The starting design is a 64-residue minibinder that lays two helices and an arginine- and lysine-rich N-terminal loop against its target, a PIN domain nuclease from Spirochaetota.

Target sequence: MITILDASAAVEIALGKEQAVIINKVLLNSEIVLAPDLFVSEITNVFWKYRTITGISDNQCTEGIEFCLNLVDDYVKTKDLWREVFSQSVVEKHSVYDVFYLVIARRNSAQLVTCDKKLKKLAVKLNIQTI

Starting binder: MKRRRRKSVAERAIRLLEYFSKSGMDKSLVSLFFEPFREAYEEGKINDEDFERLTEIYEEIMRQ

Co-folded model of the target and the binder:
């Protein structure tokens, strides 16, 4: 099974949260792990905010960012997806940032791995397998 | 046809344990992660050399 990894699920592993072991097991069994290239920006921003809130060191943040980015095998260029993403986002009245993940999942007949309940609901609506 | 690169099961496991060592991840959680790695080794998805390395990293974490 091809897996599309979203930022929330990657961070779940990096921070050792409740679903971390389950998500990692899914990644271990995946044929390949994909994400849109905007994933890099999302992960970087998450750790920047986390540093501000928790006071962990810059080095701890960069280690966490690097770990999350290395979970992905191949980054899909969002410039190759924007037309389909825009059309779908208009129909669903949903953020383009989330829809990039769904379009990649649909194009690859992949499962979406996310901890974001709103994104899970939209995936289910669009008949995209999600964990 | 798209060409795709996949990290091996061993590579994912080693990188995860190396990160957990550096980040000081809770030992009880690390032990839960090791169970799937042992299962993968028993299924032949991880060769002897890689599993030996995984075990060394794991044992180092558990001694901390």
């Amino acid at each position: 099974m091809i897996t599309i990894l979203d930022a929330s699920a990657a961070v779940e592993i990096a921070l050792g949260k409740e679903q971390a072991v389950i998500i990692n097991k899914v990644l271990l069994n995946s044929e390949i792990v994909l994400a849109p290239d905007l994933f890099v920006s999302e992960i970087t921003n998450v750790f920047w905010k986390y540093r501000t809130i928790t006071g962990i060191s810059d080095n701890q943040c960069t280690e966490g960012i690097e770990f999350c980015l290395n979970l992905v095998d191949d980054y899909v260029k969002t410039k190759d997806l924007w037309r389909e993403v825009f059309s779908q986002s208009v129909v669903e009245k949903h953020s383009v940032y989330d829809v990039f993940y769904l379009v990649i999942a649909r194009r690859n007949s992949a499962q979406l791995v996310t901890c974001d309940k709103k994104l899970k609901k939209l995936a289910v609506k669009l008949n995209i397998q999600t964990i | 046809m798209k060409r795709r690169r996949r990290k091996s099961v061993a590579e994912r496991a080693i990188r995860l344990l190396e990160y957990f060592s550096k980040s000081g991840m809770d030992k009880s959680l690390v032990s839960l992660f090791f169970e799937p790695f042992r299962e993968a080794y028993e299924e032949g998805k991880i060769n002897d050399e890689d599993f030996e390395r995984l075990t060394e990293i794991y044992e180092e974490i558990m001694r901390q």

The binder's helices cover a largely helical surface, including the target's Val21, Leu28 and Phe67, while its loop reaches the target's Glu31 and Asp73. All structures and outcomes here are computed predictions, untested by experiment. Each mutant is compared with the baseline, the best design up to that point.

Problem: The binder's Arg4 contacts the target's Ile32 and Asn108, and its Arg6 hydrogen-bonds to the target backbone at Ser30 and Glu31. What does Arg4Tyr + Arg6Thr do?

Solution: The mutant ranks worse. Tyr4 rests against the target's Asp74 and Thr6 against its Ile32, which probably fails to make up for the arginines' hydrogen bonds.

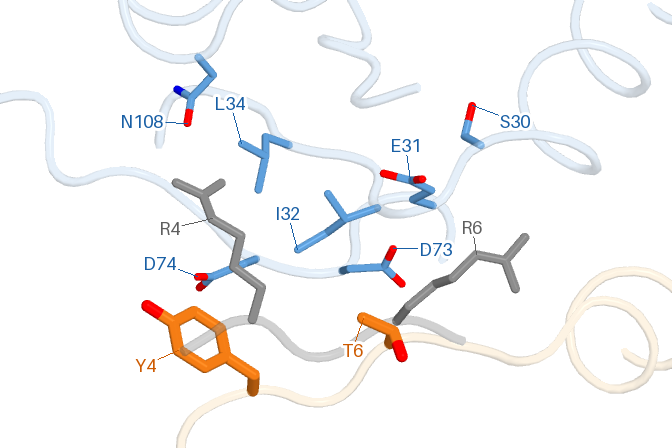
Arg4Tyr + Arg6Thr near the target's Glu31, Ile32 and Asp74, with old side chains gray, new ones orange and target residues blue. Only one of the repeated predictions is pictured each time, with dashes for its possible hydrogen bonds; the text counts only contacts that most of the models share.

Problem: In the same binder loop, Arg6 touches the target's Glu31 and Ser8 has no lasting contact. How does Arg6Pro + Ser8Asn fare?

Solution: It is predicted to bind far worse. Neither new residue holds the target, and the binder's Arg4 loses its contacts. The pair may displace the loop.

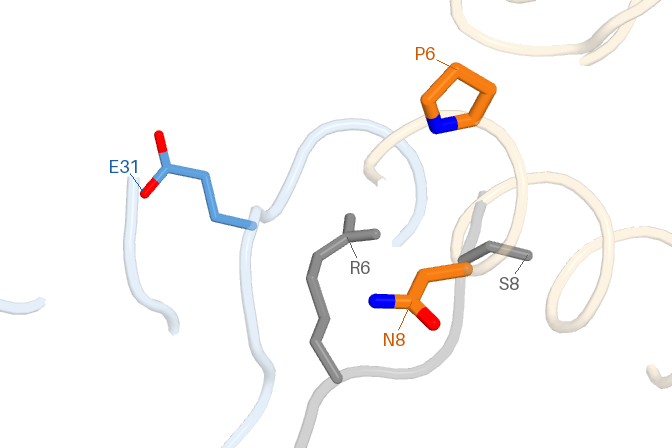
Arg6Pro + Ser8Asn near the target's Glu31, with the old binder overlaid on the new pose.

Problem: The binder's Lys2 makes no steady contact, Arg15 in its first helix grazes the target's Phe67 and Asn70, and Pro36 in its second grazes the target's Leu28. What about Lys2Asn + Arg15Leu + Pro36Leu?

Solution: This ranks better and becomes the baseline. Asn2 stays free, Leu15 settles against the target's Phe67, Asn70 and Leu71, and Leu36 against its Val21, Lys25 and Leu28. Both leucines plausibly help by covering nonpolar surface, though neither is tested alone.

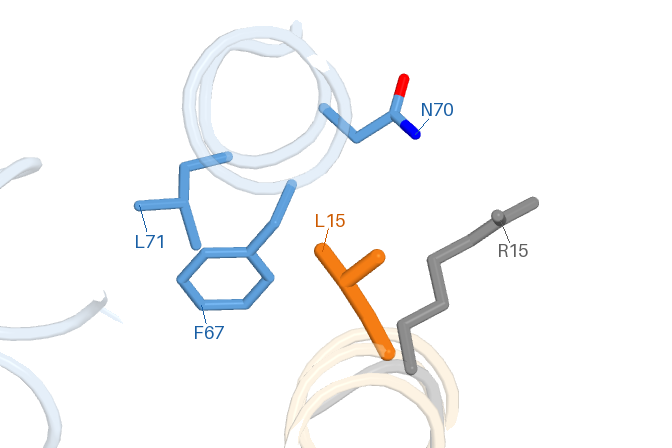
Arg15Leu beside the target's Phe67, Asn70 and Leu71.

Problem: The binder's Arg6 now lies against the target's Ile32 and forms a salt bridge with its Glu31. What does Arg6Pro do by itself?

Solution: Predicted binding improves, and the substitution is kept. Pro6 retains the Ile32 contact, and the backbone of the binder's Lys7 gains a hydrogen bond to the target's Asp73. Proline may steady the loop here, so its earlier failure could reflect Ser8Asn or the different background.

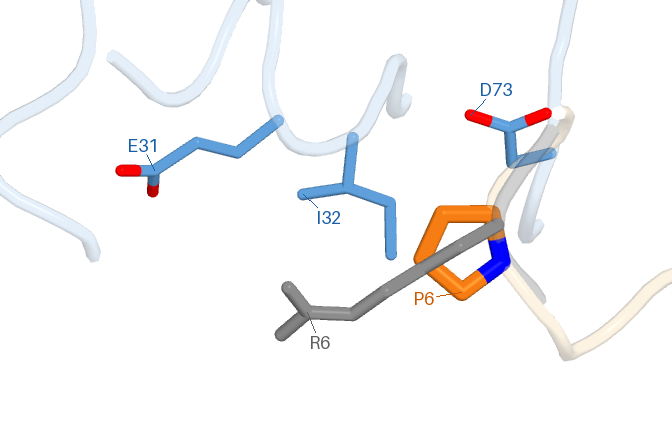
Arg6Pro beside the target's Glu31, Ile32 and Asp73.

Problem: The binder's Leu15 covers the target's Phe67, Asn70 and Leu71, and its Leu16 meets the target's Asn24 and Phe67. How does Leu15Glu + Leu16Phe compare?

Solution: It ranks far worse. Phe16 adds the target's Leu71 to its contacts, but Glu15 only skims the surface and the binder's Lys7 loses its salt bridge. A carboxylate probably suits this nonpolar patch poorly, and the bulkier ring may contribute.

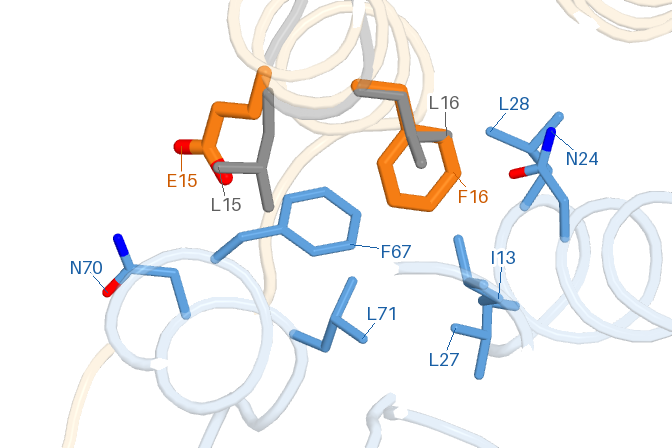
Leu15Glu + Leu16Phe near the target's Asn24, Phe67 and Leu71.

Problem: Val9 in the binder's first helix brushes the target's Leu28, and Ala40 in its second has no steady partner. What follows from Val9Pro + Ala40Phe?

Solution: The mutant is predicted to bind better, and both substitutions carry forward. Pro9 still only brushes Leu28, while Phe40 lies on the target's Leu28 and Asn29. The ring's longer reach is a likely benefit, though proline may also help shape the start of the helix.

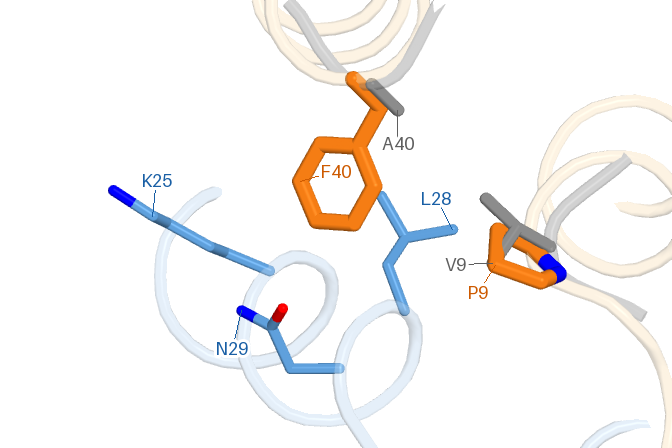
Val9Pro + Ala40Phe near the target's Leu28 and Asn29.

Problem: The binder's Tyr19 hydrogen-bonds to the target's Ala14 backbone, Leu32 skims the target's Val21, and Phe33 covers the target's Ala20, Val21 and Asn24. How does Tyr19Ile + Leu32Met + Phe33Tyr rank?

Solution: Far worse. Met32 meets Val21 and Tyr33 bonds to the target's Ile13 backbone, but Ile19 touches only the target's Phe67 and Asn70. Losing tyrosine's reach to Ala14 may outweigh the gains.

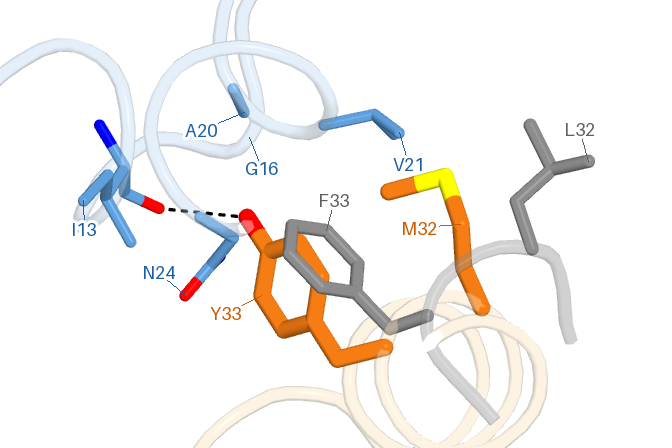
Leu32Met + Phe33Tyr near the target's Ile13, Ala20 and Val21.

Problem: The binder's Arg3 forms a salt bridge with the target's Asp74, while its Met25 and Leu29 rest on the target's Gly16. What does Arg3Tyr + Met25Asp + Leu29Tyr do?

Solution: Predicted binding is far worse. Tyr3 finds the target's Ile32, Leu34 and Asn108, and Tyr29 bonds to the target backbone at Gly16 and Lys17, but Asp25 loses contact. Replacing methionine's nonpolar cover with a charge may be the cost.

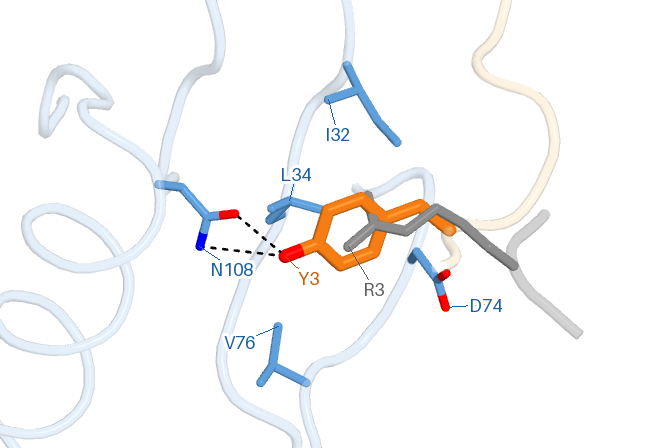
Arg3Tyr near the target's Ile32, Leu34, Asp74 and Asn108.

Problem: Ala13, in the binder's first helix, lightly touches the target's Leu28. What happens with Ala13Gln?

Solution: The mutant ranks far worse. Gln13 hydrogen-bonds to the target's Asn24, but the binder's Arg12, Leu16 and Phe37 each lose a packing contact. The longer side chain probably crowds a tight space.

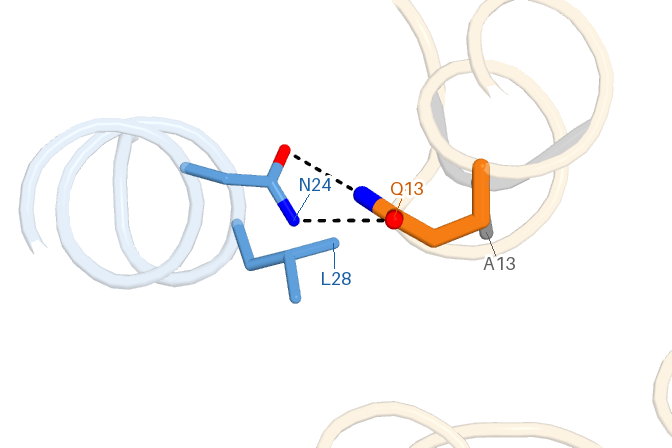
Ala13Gln beside the target's Asn24 and Leu28.

Problem: The binder's Arg3 pairs with the target's Asp74, Lys7 bonds to the target's Asn70 and Asp73, and Leu36 covers the target's Lys25 and Leu28. How does Arg3Phe + Lys7Arg + Leu36Ala fare?

Solution: It is expected to bind worse. Phe3 gains packing around the target's Ile32 and Leu34, and Arg7 keeps the Asp73 salt bridge but not the backbone bond to that residue. Ala36 cannot reach Leu28, a plausible source of the decline.

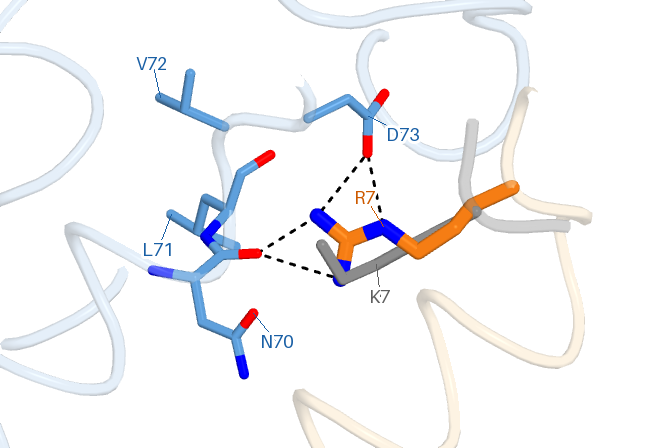
Lys7Arg near the target's Asn70, Leu71 and Asp73.

Problem: The binder's Arg12 bonds to the target's Leu27 backbone and Asp73, Tyr19 to the target's Ala14 backbone, and Leu29 rests on the target's Gly16. What about Arg12Lys + Tyr19Trp + Leu29Gln?

Solution: This ranks worse. Trp19 preserves tyrosine's contacts and Gln29 hydrogen-bonds to Gly16. Lys12 keeps the Leu27 bond but misses Asp73, suggesting that arginine's broader charged group spans the two better.

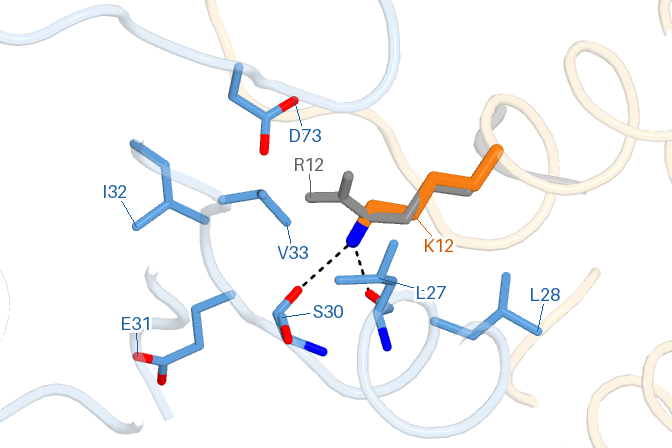
Arg12Lys near the target's Leu27, Ser30 and Asp73.

Problem: The binder's Arg12 links the target's Leu27 and Asp73, and its Phe33 sits over the target's Ala20, Val21 and Asn24. What does Arg12Leu + Phe33Trp do?

Solution: It ranks far worse, and no reliable bound arrangement emerges. Leucine cannot make arginine's polar bonds and tryptophan may be too large, but there are no dependable contacts to check.

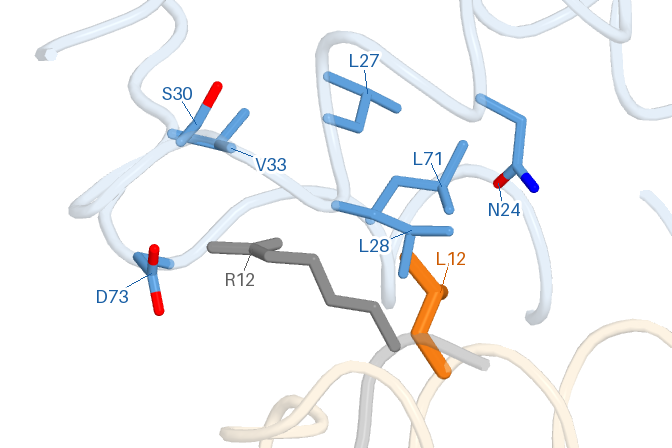
Arg12Leu near the target's Leu27, Leu28 and Asp73.

Problem: The binder's Arg12 also leans on the target's Leu28, and its Leu29 on the target's Gly16. How does Arg12Trp + Leu29Ser compare?

Solution: Predicted binding is far worse, with the binder's placement again uncertain. Losing arginine is the feature shared with the previous mutant, making it the likelier cause.

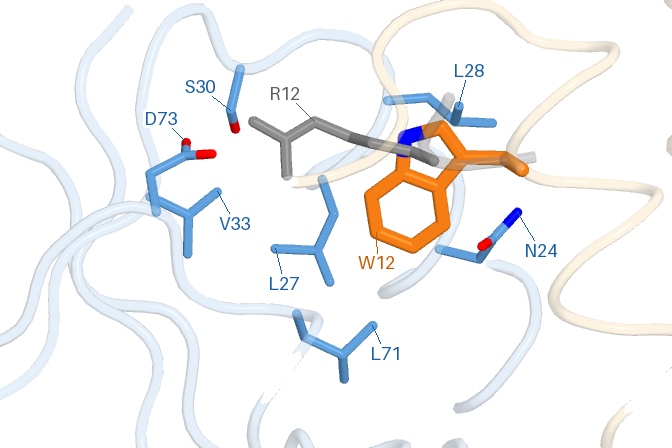
Arg12Trp near the target's Leu27, Leu28 and Asp73.

Problem: Along the binder's second helix, Phe33, Leu36 and Phe37 cover the target helix from Ala20 to Leu28. What comes of Phe33Ile + Leu36Phe + Phe37Gln?

Solution: The mutant ranks worse. Ile33 misses the target's Ala20, Phe36 trades the target's Leu28 for Val21, and Gln37 only grazes Leu28. Thinner nonpolar cover over that leucine may be responsible.

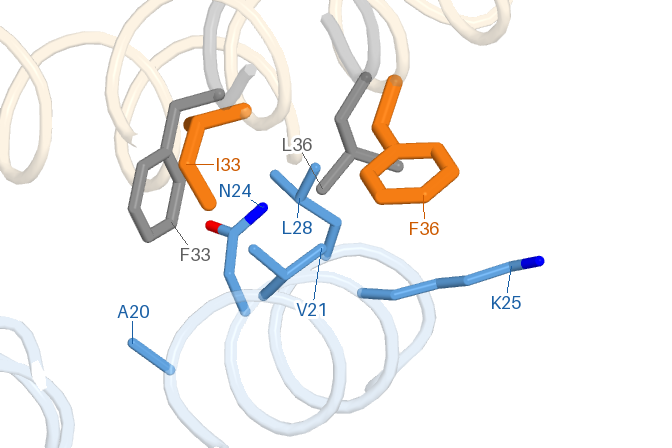
Phe33Ile + Leu36Phe near the target's Ala20, Val21, Lys25 and Leu28.

Problem: The binder's Tyr19 lies against the target's Ala14, Gly64 and Phe67 and bonds to the Ala14 backbone. What does Tyr19Ala do?

Solution: It is predicted to bind far worse. Ala19 touches only Phe67, and the binder's Lys7 and Leu15 lose contacts too. The ring and its hydrogen bond appear to position the whole first helix.

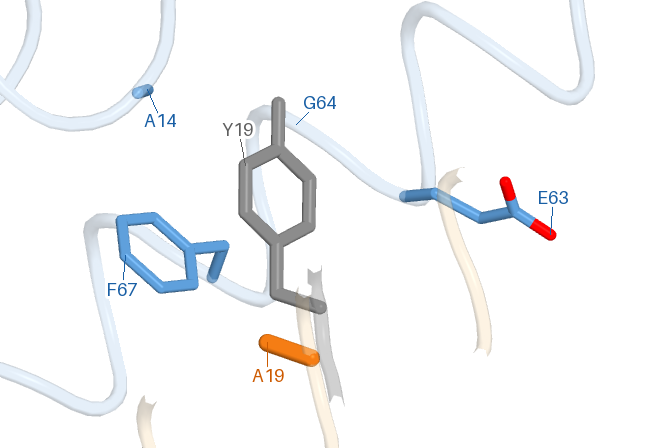
Tyr19Ala near the target's Ala14, Gly64 and Phe67.

Problem: The binder's Arg3 pairs with the target's Asp74, and its Leu16 touches the target's Asn24 and Phe67. How does Arg3His + Leu16Thr fare?

Solution: It ranks better and becomes the baseline. His3 has no steady contact, and Thr16 keeps only Phe67. These contacts do not explain the gain, though a smaller residue at position 16 may ease crowding.

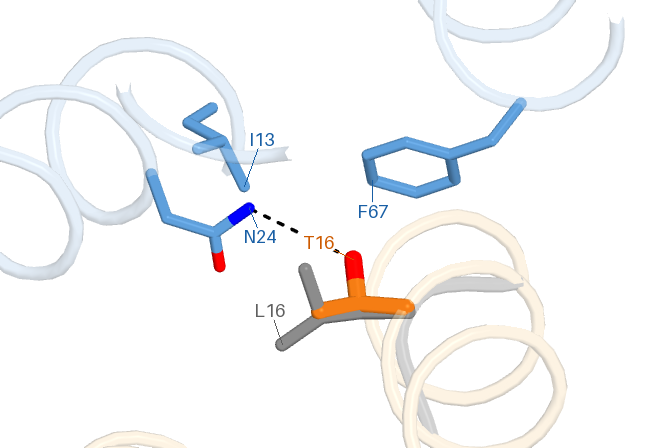
Leu16Thr near the target's Asn24 and Phe67.

Problem: The binder's Lys7 bonds to the target's Asn70 and Asp73, Leu29 meets the target's Gly16, and Glu56, in the third helix, has no target partner. What about Lys7Leu + Leu29Val + Glu56Lys?

Solution: The ranking is about the same, so the baseline stays. Leu7 keeps only its backbone bond to Asp73, Val29 skims Gly16, and Lys56 remains free. New target contacts from the binder's Pro6 and Arg12 may offset the losses.

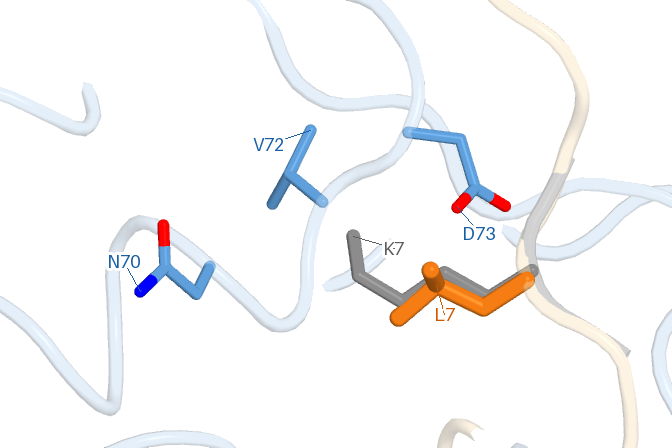
Lys7Leu near the target's Asn70, Val72 and Asp73.

Problem: Ser28, in the binder's second helix, makes no lasting target contact. What does Ser28Glu do?

Solution: Predicted binding is essentially unchanged, and the substitution is not kept. Glu28 also stays clear of the target, which likely explains the tolerance.

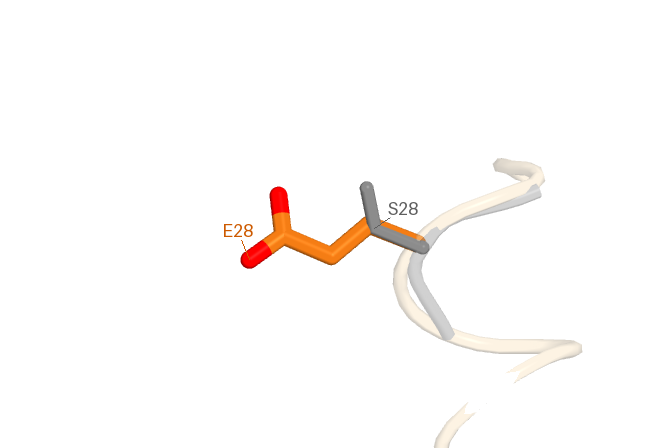
Ser28Glu, with no target residue close enough to draw.

Problem: The binder's Arg12 bonds to the target's Leu27 and Asp73, and its Leu15 covers the target's Phe67, Asn70 and Leu71. How does Arg12Tyr + Leu15Val compare?

Solution: It ranks far worse. Tyr12 hydrogen-bonds to the target's Asn24 and meets nearby leucines but loses both of arginine's bonds, while Val15 merely grazes Phe67. Both losses probably matter.

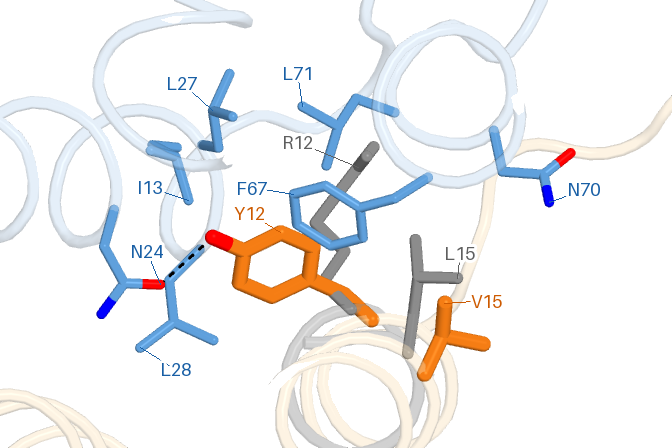
Arg12Tyr + Leu15Val near the target's Asn24, Leu27, Phe67 and Leu71.

The best design overall carries Lys2Asn + Arg3His + Arg6Pro + Val9Pro + Arg15Leu + Leu16Thr + Pro36Leu + Ala40Phe. It ranks far better than the start, with a confidently predicted interface.

Final binder: MNHRRPKSPAERAILTLEYFSKSGMDKSLVSLFFELFREFYEEGKINDEDFERLTEIYEEIMRQ

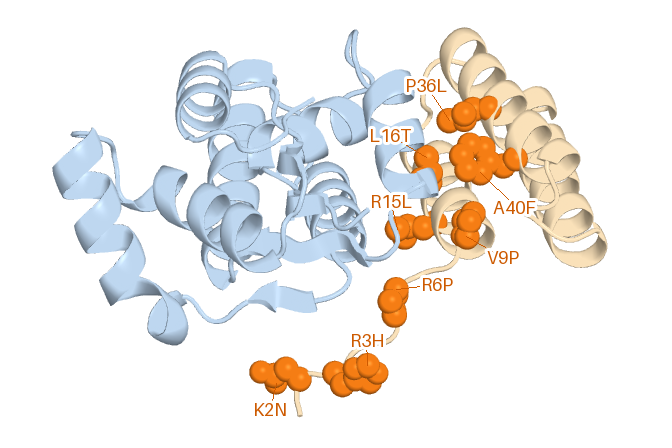
The final complex, with the target pale blue, the binder pale orange and side chains that differ from the start as orange spheres.

The predictions favor broad nonpolar cover held by a few polar anchors. On the binder's first helix, that means Arg12 linking the target's Leu27 backbone to Asp73, Leu15 over the target's Phe67 and Leu71, and Tyr19 reaching the target's Ala14 backbone. On its second, Phe33, Leu36, Phe37 and Phe40 cover the target from Ala20 to Asn29, especially Leu28. The binder's Met25 and Leu29 rest on the target's Gly16, and its Pro6 suits the target's Ile32 in this background.

The predictions disfavor enlarging the binder's Ala13 to glutamine or shrinking its Tyr19. With less certainty, since these substitutions come in combinations, they also disfavor replacing Arg12, putting acids at binder positions 15 or 25, and uncovering the target's Leu28. Salt bridges from binder positions 3, 6 and 7 appear dispensable, and an added hydrogen bond seems a poor trade when it disturbs neighbouring packing.